The target was bS16, a protein of the bacterial small ribosomal subunit. Its site comprised a strand, the loop leading into it and a neighbouring helix, all engaged by an antibody Fv.

Target sequence: MAVKIRLKRMGQKKKPFYRVVVADSRSPRNGKFIEEIGTYNPISNPKEFRVDNEKAKQWIQNGAKPTSIVEKLFKDNDVLA

Starting Fv: VH: QVQLVQSGAEVKKPGSSVKVSCKASGGSIFFNGFSWVRQAPGQGLEWMGWIDAPLGQTNYAQKFQGRVIITADESSNTAYMELNSLKSEDTAVYYCAKLPGIVTFLSHGTPRISSEIWGQGTMVTVSS VL: DIVLTQTPLSLPVSLGDQASISCRSSQSLLDSDGNNNLHWYLQKPGQSPKLLIYKASNRYSGVPDRFSGSGSGTDFTLKISRVEAEDLGVYFCSQYNDYPTMTFGAGTKLELK

Structure prediction before any mutation:
Amino acid sequence: MAVKIRLKRMGQKKKPFYRVVVADSRSPRNGKFIEEIGTYNPISNPKEFRVDNEKAKQWIQNGAKPTSIVEKLFKDNDVLA
Amino acid sequence: QVQLVQSGAEVKKPGSSVKVSCKASGGSIFFNGFSWVRQAPGQGLEWMGWIDAPLGQTNYAQKFQGRVIITADESSNTAYMELNSLKSEDTAVYYCAKLPGIVTFLSHGTPRISSEIWGQGTMVTVSS
Amino acid sequence: DIVLTQTPLSLPVSLGDQASISCRSSQSLLDSDGNNNLHWYLQKPGQSPKLLIYKASNRYSGVPDRFSGSGSGTDFTLKISRVEAEDLGVYFCSQYNDYPTMTFGAGTKLELK
């Protein structure tokens, strides 16, 4: 079964905070996950994106598929370079 | 380097609407959030709202809630701001900006920093 | 909303002068991480605003060291140690402490006597 790398929303209303997680594609977006590999804080200034790029590369090499949002985050921030 | 290029000046009548575009060139910057800020002639800066395009999240200043619509179109690499029910006090220069910036901390490697970038501004004049 | 009050609104100077601009916030801008979320921008005539100082005292990339920011809580100051011609324009303080809302001060015009 496909494994995804996706954002899991945390925090309060109007104070979003996201975890970058590896999860089974059948799991709900805010549900159970296999591993957390990063965080995204869109409300800090500057915004903060933290990621274990070695783990991200390993999961993708092992067939995990980033969602389109995560794929753009990785590309725009040279995560997989 | 990425640049933000806005649509041209517009003259509008009271009660009408305006839609200002903000196109990124020199690379894809779709992820980074966009703010819209306006400046009436001889006056200060006024934040209107923000969109985090990949997440689809928008937030609007209370003053503009119900009148402003901020959107982004990934296929054209363009953000938009639409302001409805225009009044003469809406005469201003409208700026889009990659605001705030983003810092990316990698577990292995040098942090990545995305600079704050502002568009050139679009003059919108509302007169009868 | 958080209101930012700048003083003075106009600051005539000679080149080489020191300049000092004040920004007062209606609420504390000190967050739980110990950061003061007060920022300074310069807008030159005919140009968009440019960030100078973020989080009260940090110079943005490429900003000369003659610019310095200080203050905490509700009272903040931008200083220019030796004004140069390229520093003329309108200075704005801004806050981003009440995410997602951002507000600006009314501006201070730095101009030649």

Numbering is sequential along each chain. Antibody residues are marked VH or VL, and unmarked residues belong to the target. All structures and binding effects here were computed, and would need experiments to confirm them. Each mutant was compared with the parent sequence, the best design up to that point, and only improvements were carried forward.

I'd call VL Tyr96→Ile a predicted loser for binding. The CDR-L3 tyrosine had rested against Asn45 in the target's loop. The mutant could not be placed reliably, so a need for the broad aromatic ring was only an inference.

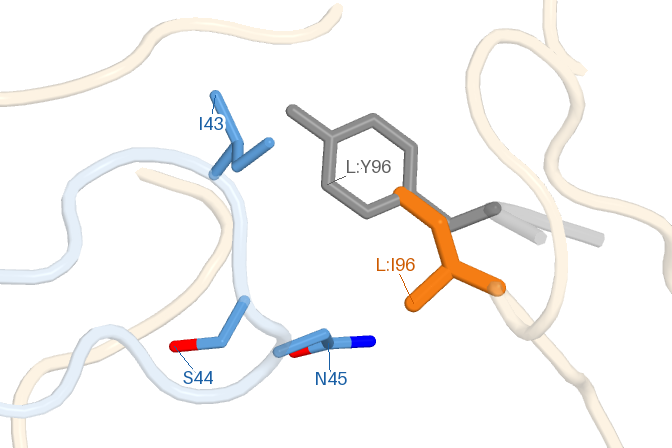
VL Tyr96→Ile, with the old side chain in gray, the new one in orange and target Ile43, Ser44 and Asn45 in blue. Each close-up shows one of several predicted models, with close polar atoms joined by dashes; the description keeps to bonds found in a majority of the models.

In the VH Gly101→Ile mutant, modelled binding was stronger than in the parent sequence. The CDR-H3 glycine had offered a backbone hydrogen bond to Lys47, whereas isoleucine packed against Tyr40, Lys47 and Phe49. VH Ser107 also gained contact with Glu54. The branched hydrocarbon probably covered surface that glycine had left bare, and the replacement was kept.

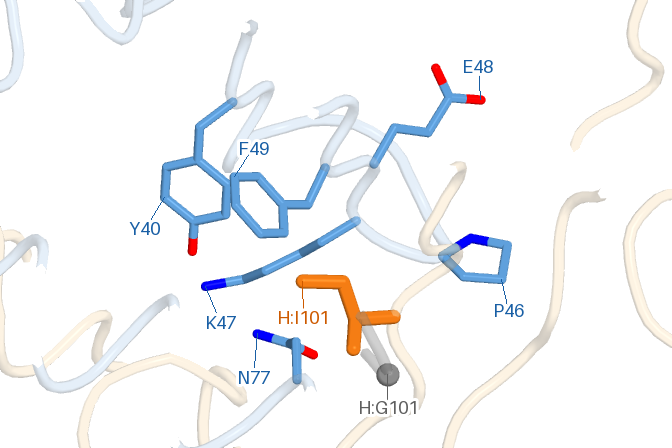
VH Gly101→Ile near Tyr40, Lys47 and Phe49, with the old binder overlaid on the new pose.

Carrying VH Phe31→Asp, the binder was predicted to be impaired relative to the parent sequence. The CDR-H1 ring had lain across Ile69, Lys72, Leu73 and Asp76 on the helix. Aspartate formed a salt bridge with Lys72 but packed only against Asp76, another acid. Lost packing and charge repulsion probably outweighed the new ion pair.

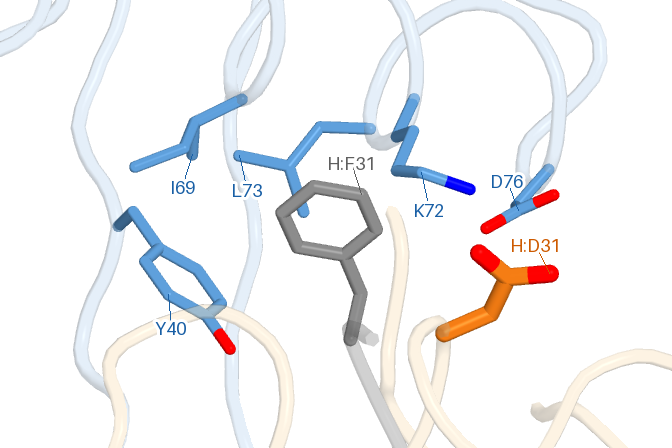
VH Phe31→Asp beside Ile69, Lys72, Leu73 and Asp76.

I'd call VH Gly33→Ser about neutral for predicted binding. In CDR-H1, serine turned a glancing contact with Lys47 into a hydrogen bond. However, VH Trp50 lost its packing against Lys47, and VL Tyr99 against Lys14, which may have cancelled the gain. The parent sequence kept glycine.

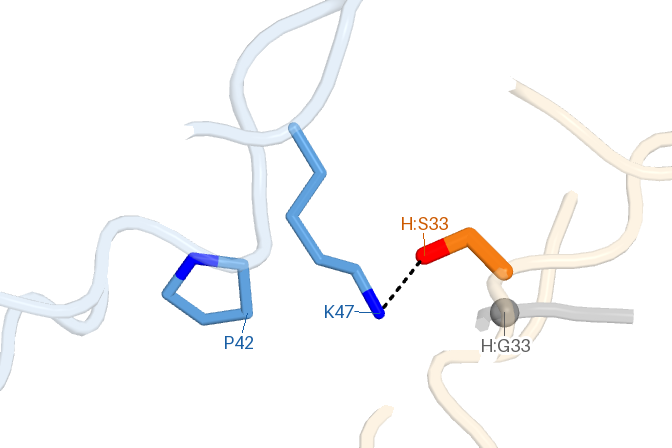
VH Gly33→Ser near Pro42 and Lys47.

In the VH Asn32→Asp mutant, computed binding was weaker than in the parent sequence. The CDR-H1 asparagine had grazed Lys47 and Asp76, while aspartate grazed only Lys47. Elsewhere, VH Asp52 lost its hydrogen bond to Tyr40, VH Leu55 its packing there, and VH Ile101 its packing against Phe49. The added charge may have unsettled the neighbouring loops.

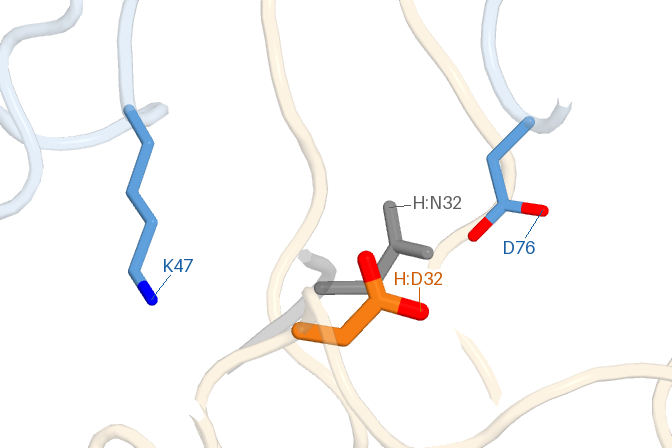
VH Asn32→Asp near Lys47 and Asp76.

With VH Thr104→Tyr + VH Phe105→Met, expected binding was essentially unchanged. At VH 104, tyrosine preserved the contact with Arg50 and the backbone hydrogen bonds to Phe49 and Val51, which need no particular side chain. Methionine retained the phenylalanine's contacts with Asn53 and Val79 but not Val51. New CDR-H3 backbone bonds to Asn53 may have offset the packing lost here and elsewhere. Neither replacement was kept.

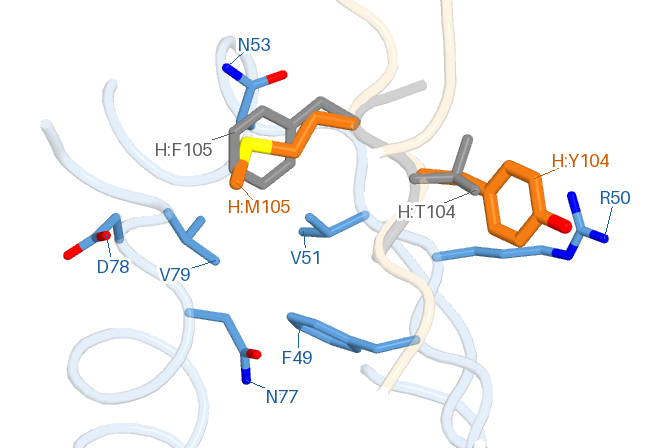
VH Thr104→Tyr + VH Phe105→Met alongside Phe49, Arg50, Val51, Asn53 and Val79.

I'd rate VH Phe31→Asn + VH Thr104→Trp a loser for modelled binding. Asparagine kept only Asp76 of the ring's helix contacts, while tryptophan reproduced the threonine's strand contacts. VH Trp50 and VH Leu55 also lost packing. Reduced coverage of the helix was a plausible cause, though neither replacement was tested alone.

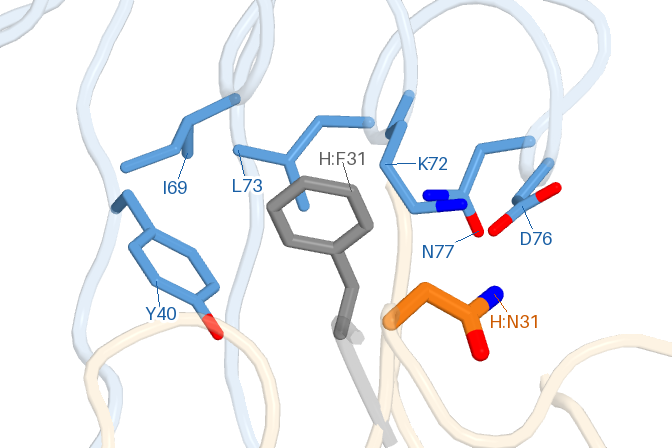
VH Phe31→Asn beside Ile69, Lys72, Leu73 and Asp76.

In the VH Ser28→Met + VH Pro100→Tyr + VH Leu106→Glu + VL Asn37→Arg mutant, predicted binding was far weaker than in the parent sequence. The serine and asparagine had only skimmed the target, but the proline had packed against Pro46, and the leucine against Arg50, Val51 and Asp52. Glutamate near Asp52 might have been repelled, but without a dependable model of the complex, no single replacement could be blamed.

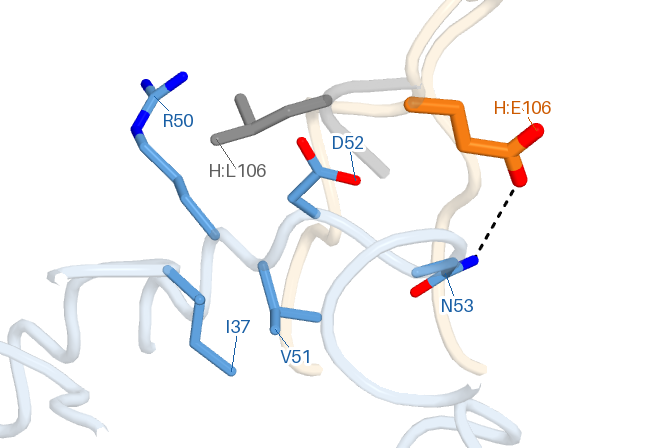
VH Leu106→Glu near Arg50, Val51 and Asp52.

Carrying VH Pro54→Leu + VH Arg112→Lys, the binder improved on the parent sequence in computed binding. In CDR-H2, leucine packed against Ile69, as proline had. In CDR-H3, lysine gave up the arginine's salt bridge with Asp78 and hydrogen bond to the Asn77 backbone. These contacts did not explain the gain. Both replacements were carried forward.

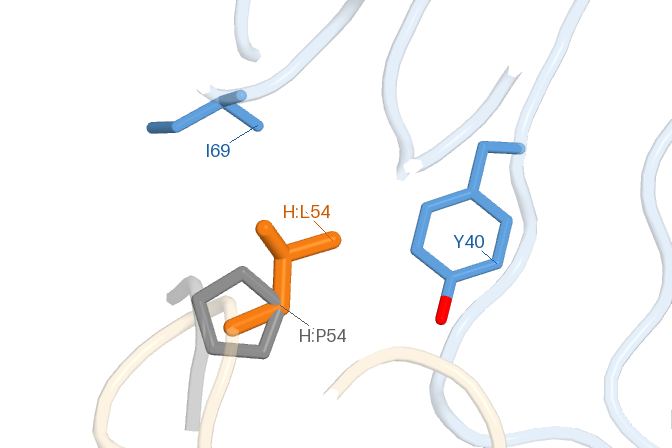
VH Pro54→Leu near Tyr40 and Ile69.

I'd call VL Asp98→Pro a loser for predicted binding. Neither residue held a lasting target contact from this CDR-L3 position. VL Tyr99 gained packing against Ile43, but VH Phe31 lost Asp76 and VH Gln57 lost Pro16. Proline restricts the backbone, so the harm may have come indirectly through loop shape.

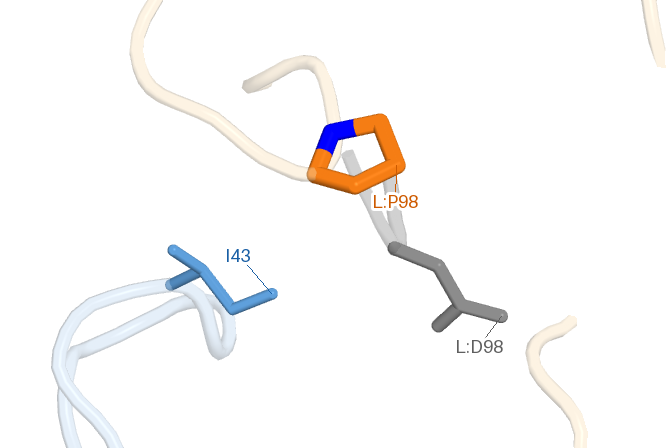
VL Asp98→Pro shown with Ile43.

In the VH Phe30→Ser + VH Phe31→Thr + VH Pro100→Met + VL Tyr96→Phe mutant, the modelled bond with the target was stronger than in the parent sequence. The two CDR-H1 rings had by then made limited contact with the helix. Serine and threonine both hydrogen-bonded to Asp76, a natural partner for hydroxyls, and threonine also packed against Lys72 and Leu73.

Methionine kept the Pro46 contact and added a backbone hydrogen bond with Lys47, perhaps through the amide hydrogen that proline lacks. VL Phe96 extended the ring's contact from Asn45 to Ile43 and Ser44, and VH Lys112 gained a salt bridge with Asp78. All four replacements were kept, with their individual contributions unresolved.

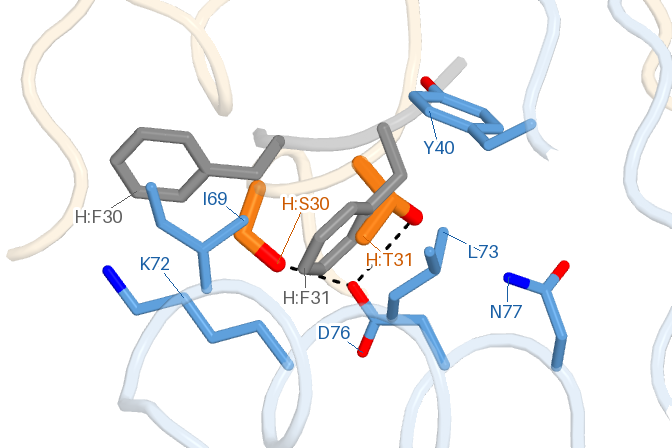
VH Phe30→Ser + VH Phe31→Thr beside Lys72, Leu73 and Asp76.

With VH Gly33→Asp + VH Lys112→Tyr + VL Asp33→Lys + VL Asp98→Ser, expected binding was severely impaired relative to the parent sequence. New salt bridges joined VH Asp33 to Lys47 and VL Lys33 to Glu48, while VL Ser98 merely brushed Lys15 and Ile43. Tyrosine lost the lysine's contacts with Asn77 and Asp78. The size of the drop was not evident from these contacts, although burying charges can cost more than salt bridges repay.

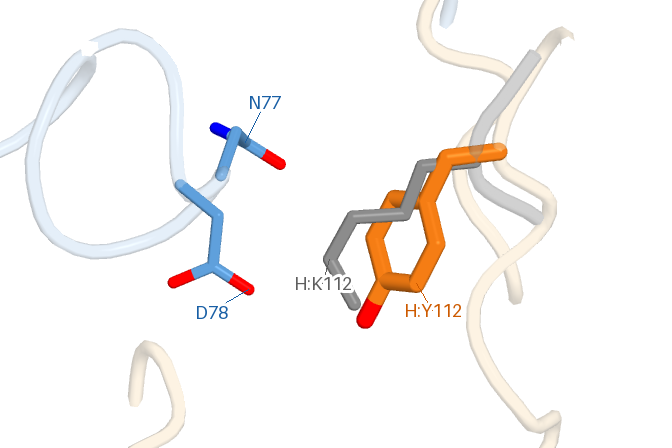
VH Lys112→Tyr shown with Asn77 and Asp78.

I'd call VH Gly33→Ser, tried again on the current parent sequence, a predicted winner. Serine again replaced a faint Lys47 contact with a hydrogen bond. This time the VH Thr31 backbone also bonded to Lys47, VH Trp50 packed against Pro42, and VH Asp52 bonded to Tyr40. The replacement was kept, and its earlier neutrality suggested that its value depended on the surrounding residues.

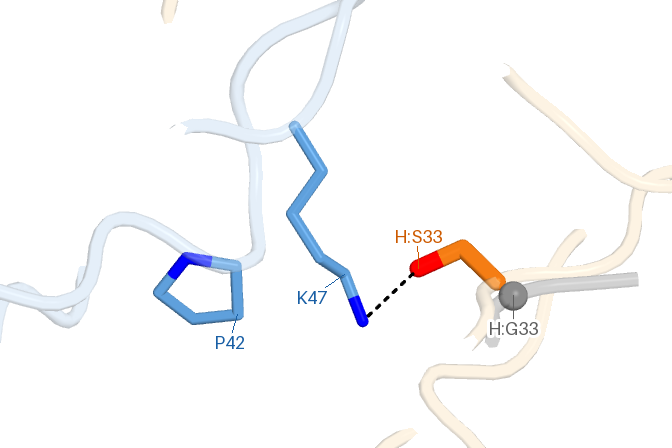
VH Gly33→Ser beside Pro42 and Lys47.

In the VH Ser33→His + VL Met102→Ile mutant, computed binding was weaker than in the parent sequence. Histidine leaned on Lys47 without the serine's hydrogen bond, and isoleucine lost a marginal CDR-L3 contact with Asn45. VH Trp50 came away from Pro42 and Ile43, and VH Leu55 from Ile69. Crowding by histidine was plausible, but its effect was not isolated.

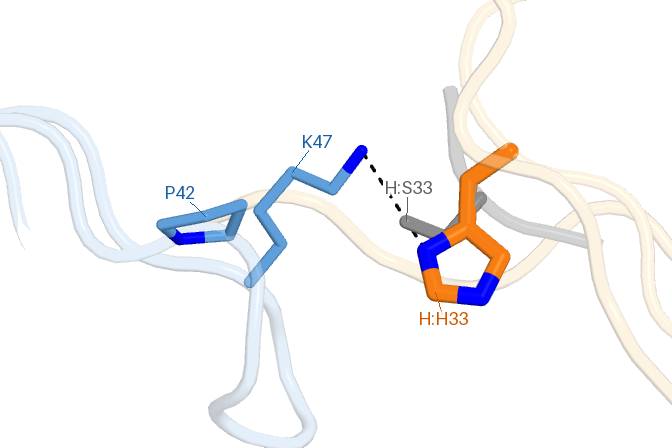
VH Ser33→His near Pro42 and Lys47.

Carrying VH Ser28→Asn + VL Lys55→Thr + VL Phe96→Leu + VL Asp98→Ser, the binder was predicted to bind less well than the parent sequence. VH 28 still only grazed Asp76. The light chain lost its salt bridges from VL Lys55 to Glu48 and from VL Asp98 to Lys15, and leucine reached Asn45 but no longer Ile43 or Ser44. Any of these losses could have contributed.

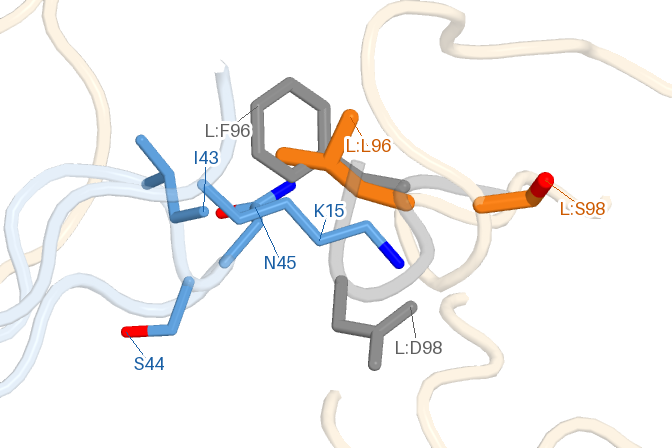
VL Phe96→Leu + VL Asp98→Ser near Lys15, Ile43, Ser44 and Asn45.

The best design combined VH Phe30→Ser + VH Phe31→Thr + VH Gly33→Ser + VH Pro54→Leu + VH Pro100→Met + VH Gly101→Ile + VH Arg112→Lys + VL Tyr96→Phe. It was predicted to bind far better than the starting Fv, through a confidently modelled interface.

Final Fv: VH: QVQLVQSGAEVKKPGSSVKVSCKASGGSISTNSFSWVRQAPGQGLEWMGWIDALLGQTNYAQKFQGRVIITADESSNTAYMELNSLKSEDTAVYYCAKLMIIVTFLSHGTPKISSEIWGQGTMVTVSS VL: DIVLTQTPLSLPVSLGDQASISCRSSQSLLDSDGNNNLHWYLQKPGQSPKLLIYKASNRYSGVPDRFSGSGSGTDFTLKISRVEAEDLGVYFCSQFNDYPTMTFGAGTKLELK

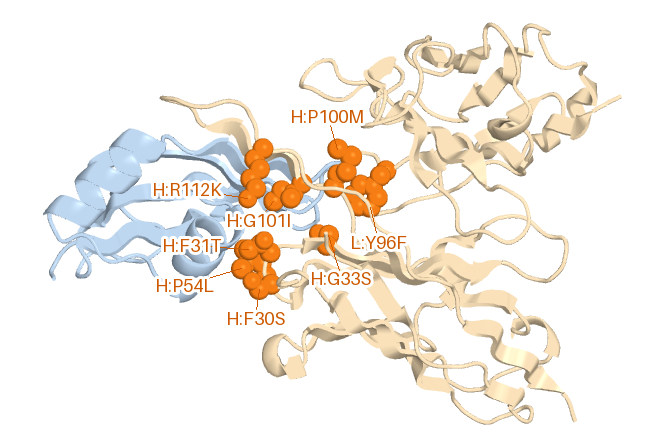
The final complex, with the target in pale blue, the binder in pale orange and side chains that differ from the start as orange spheres.

For this target, the predictions favored a CDR-H3 whose backbone, from VH 100 to 106, paired with Lys47, Phe49 and Val51. A hydrophobic side chain helped at VH 101, while VH 104 and 105 tolerated a joint change. Small hydroxyl residues suited CDR-H1, with VH 30 and 31 facing Asp76 and, in that setting, VH Ser33 bonding to Lys47. The favored design also placed leucines at VH 54 and 55 against Tyr40 and Ile69, an aromatic ring at VL 96 against the Ile43–Asn45 loop, and complementary charges at VH 112, VL 55 and VL 98, although most of these were not tested singly. The predictions argued against aspartate at VH 31 or 32, isoleucine at VL 96 and proline at VL 98, and against trading established contacts for a new salt bridge.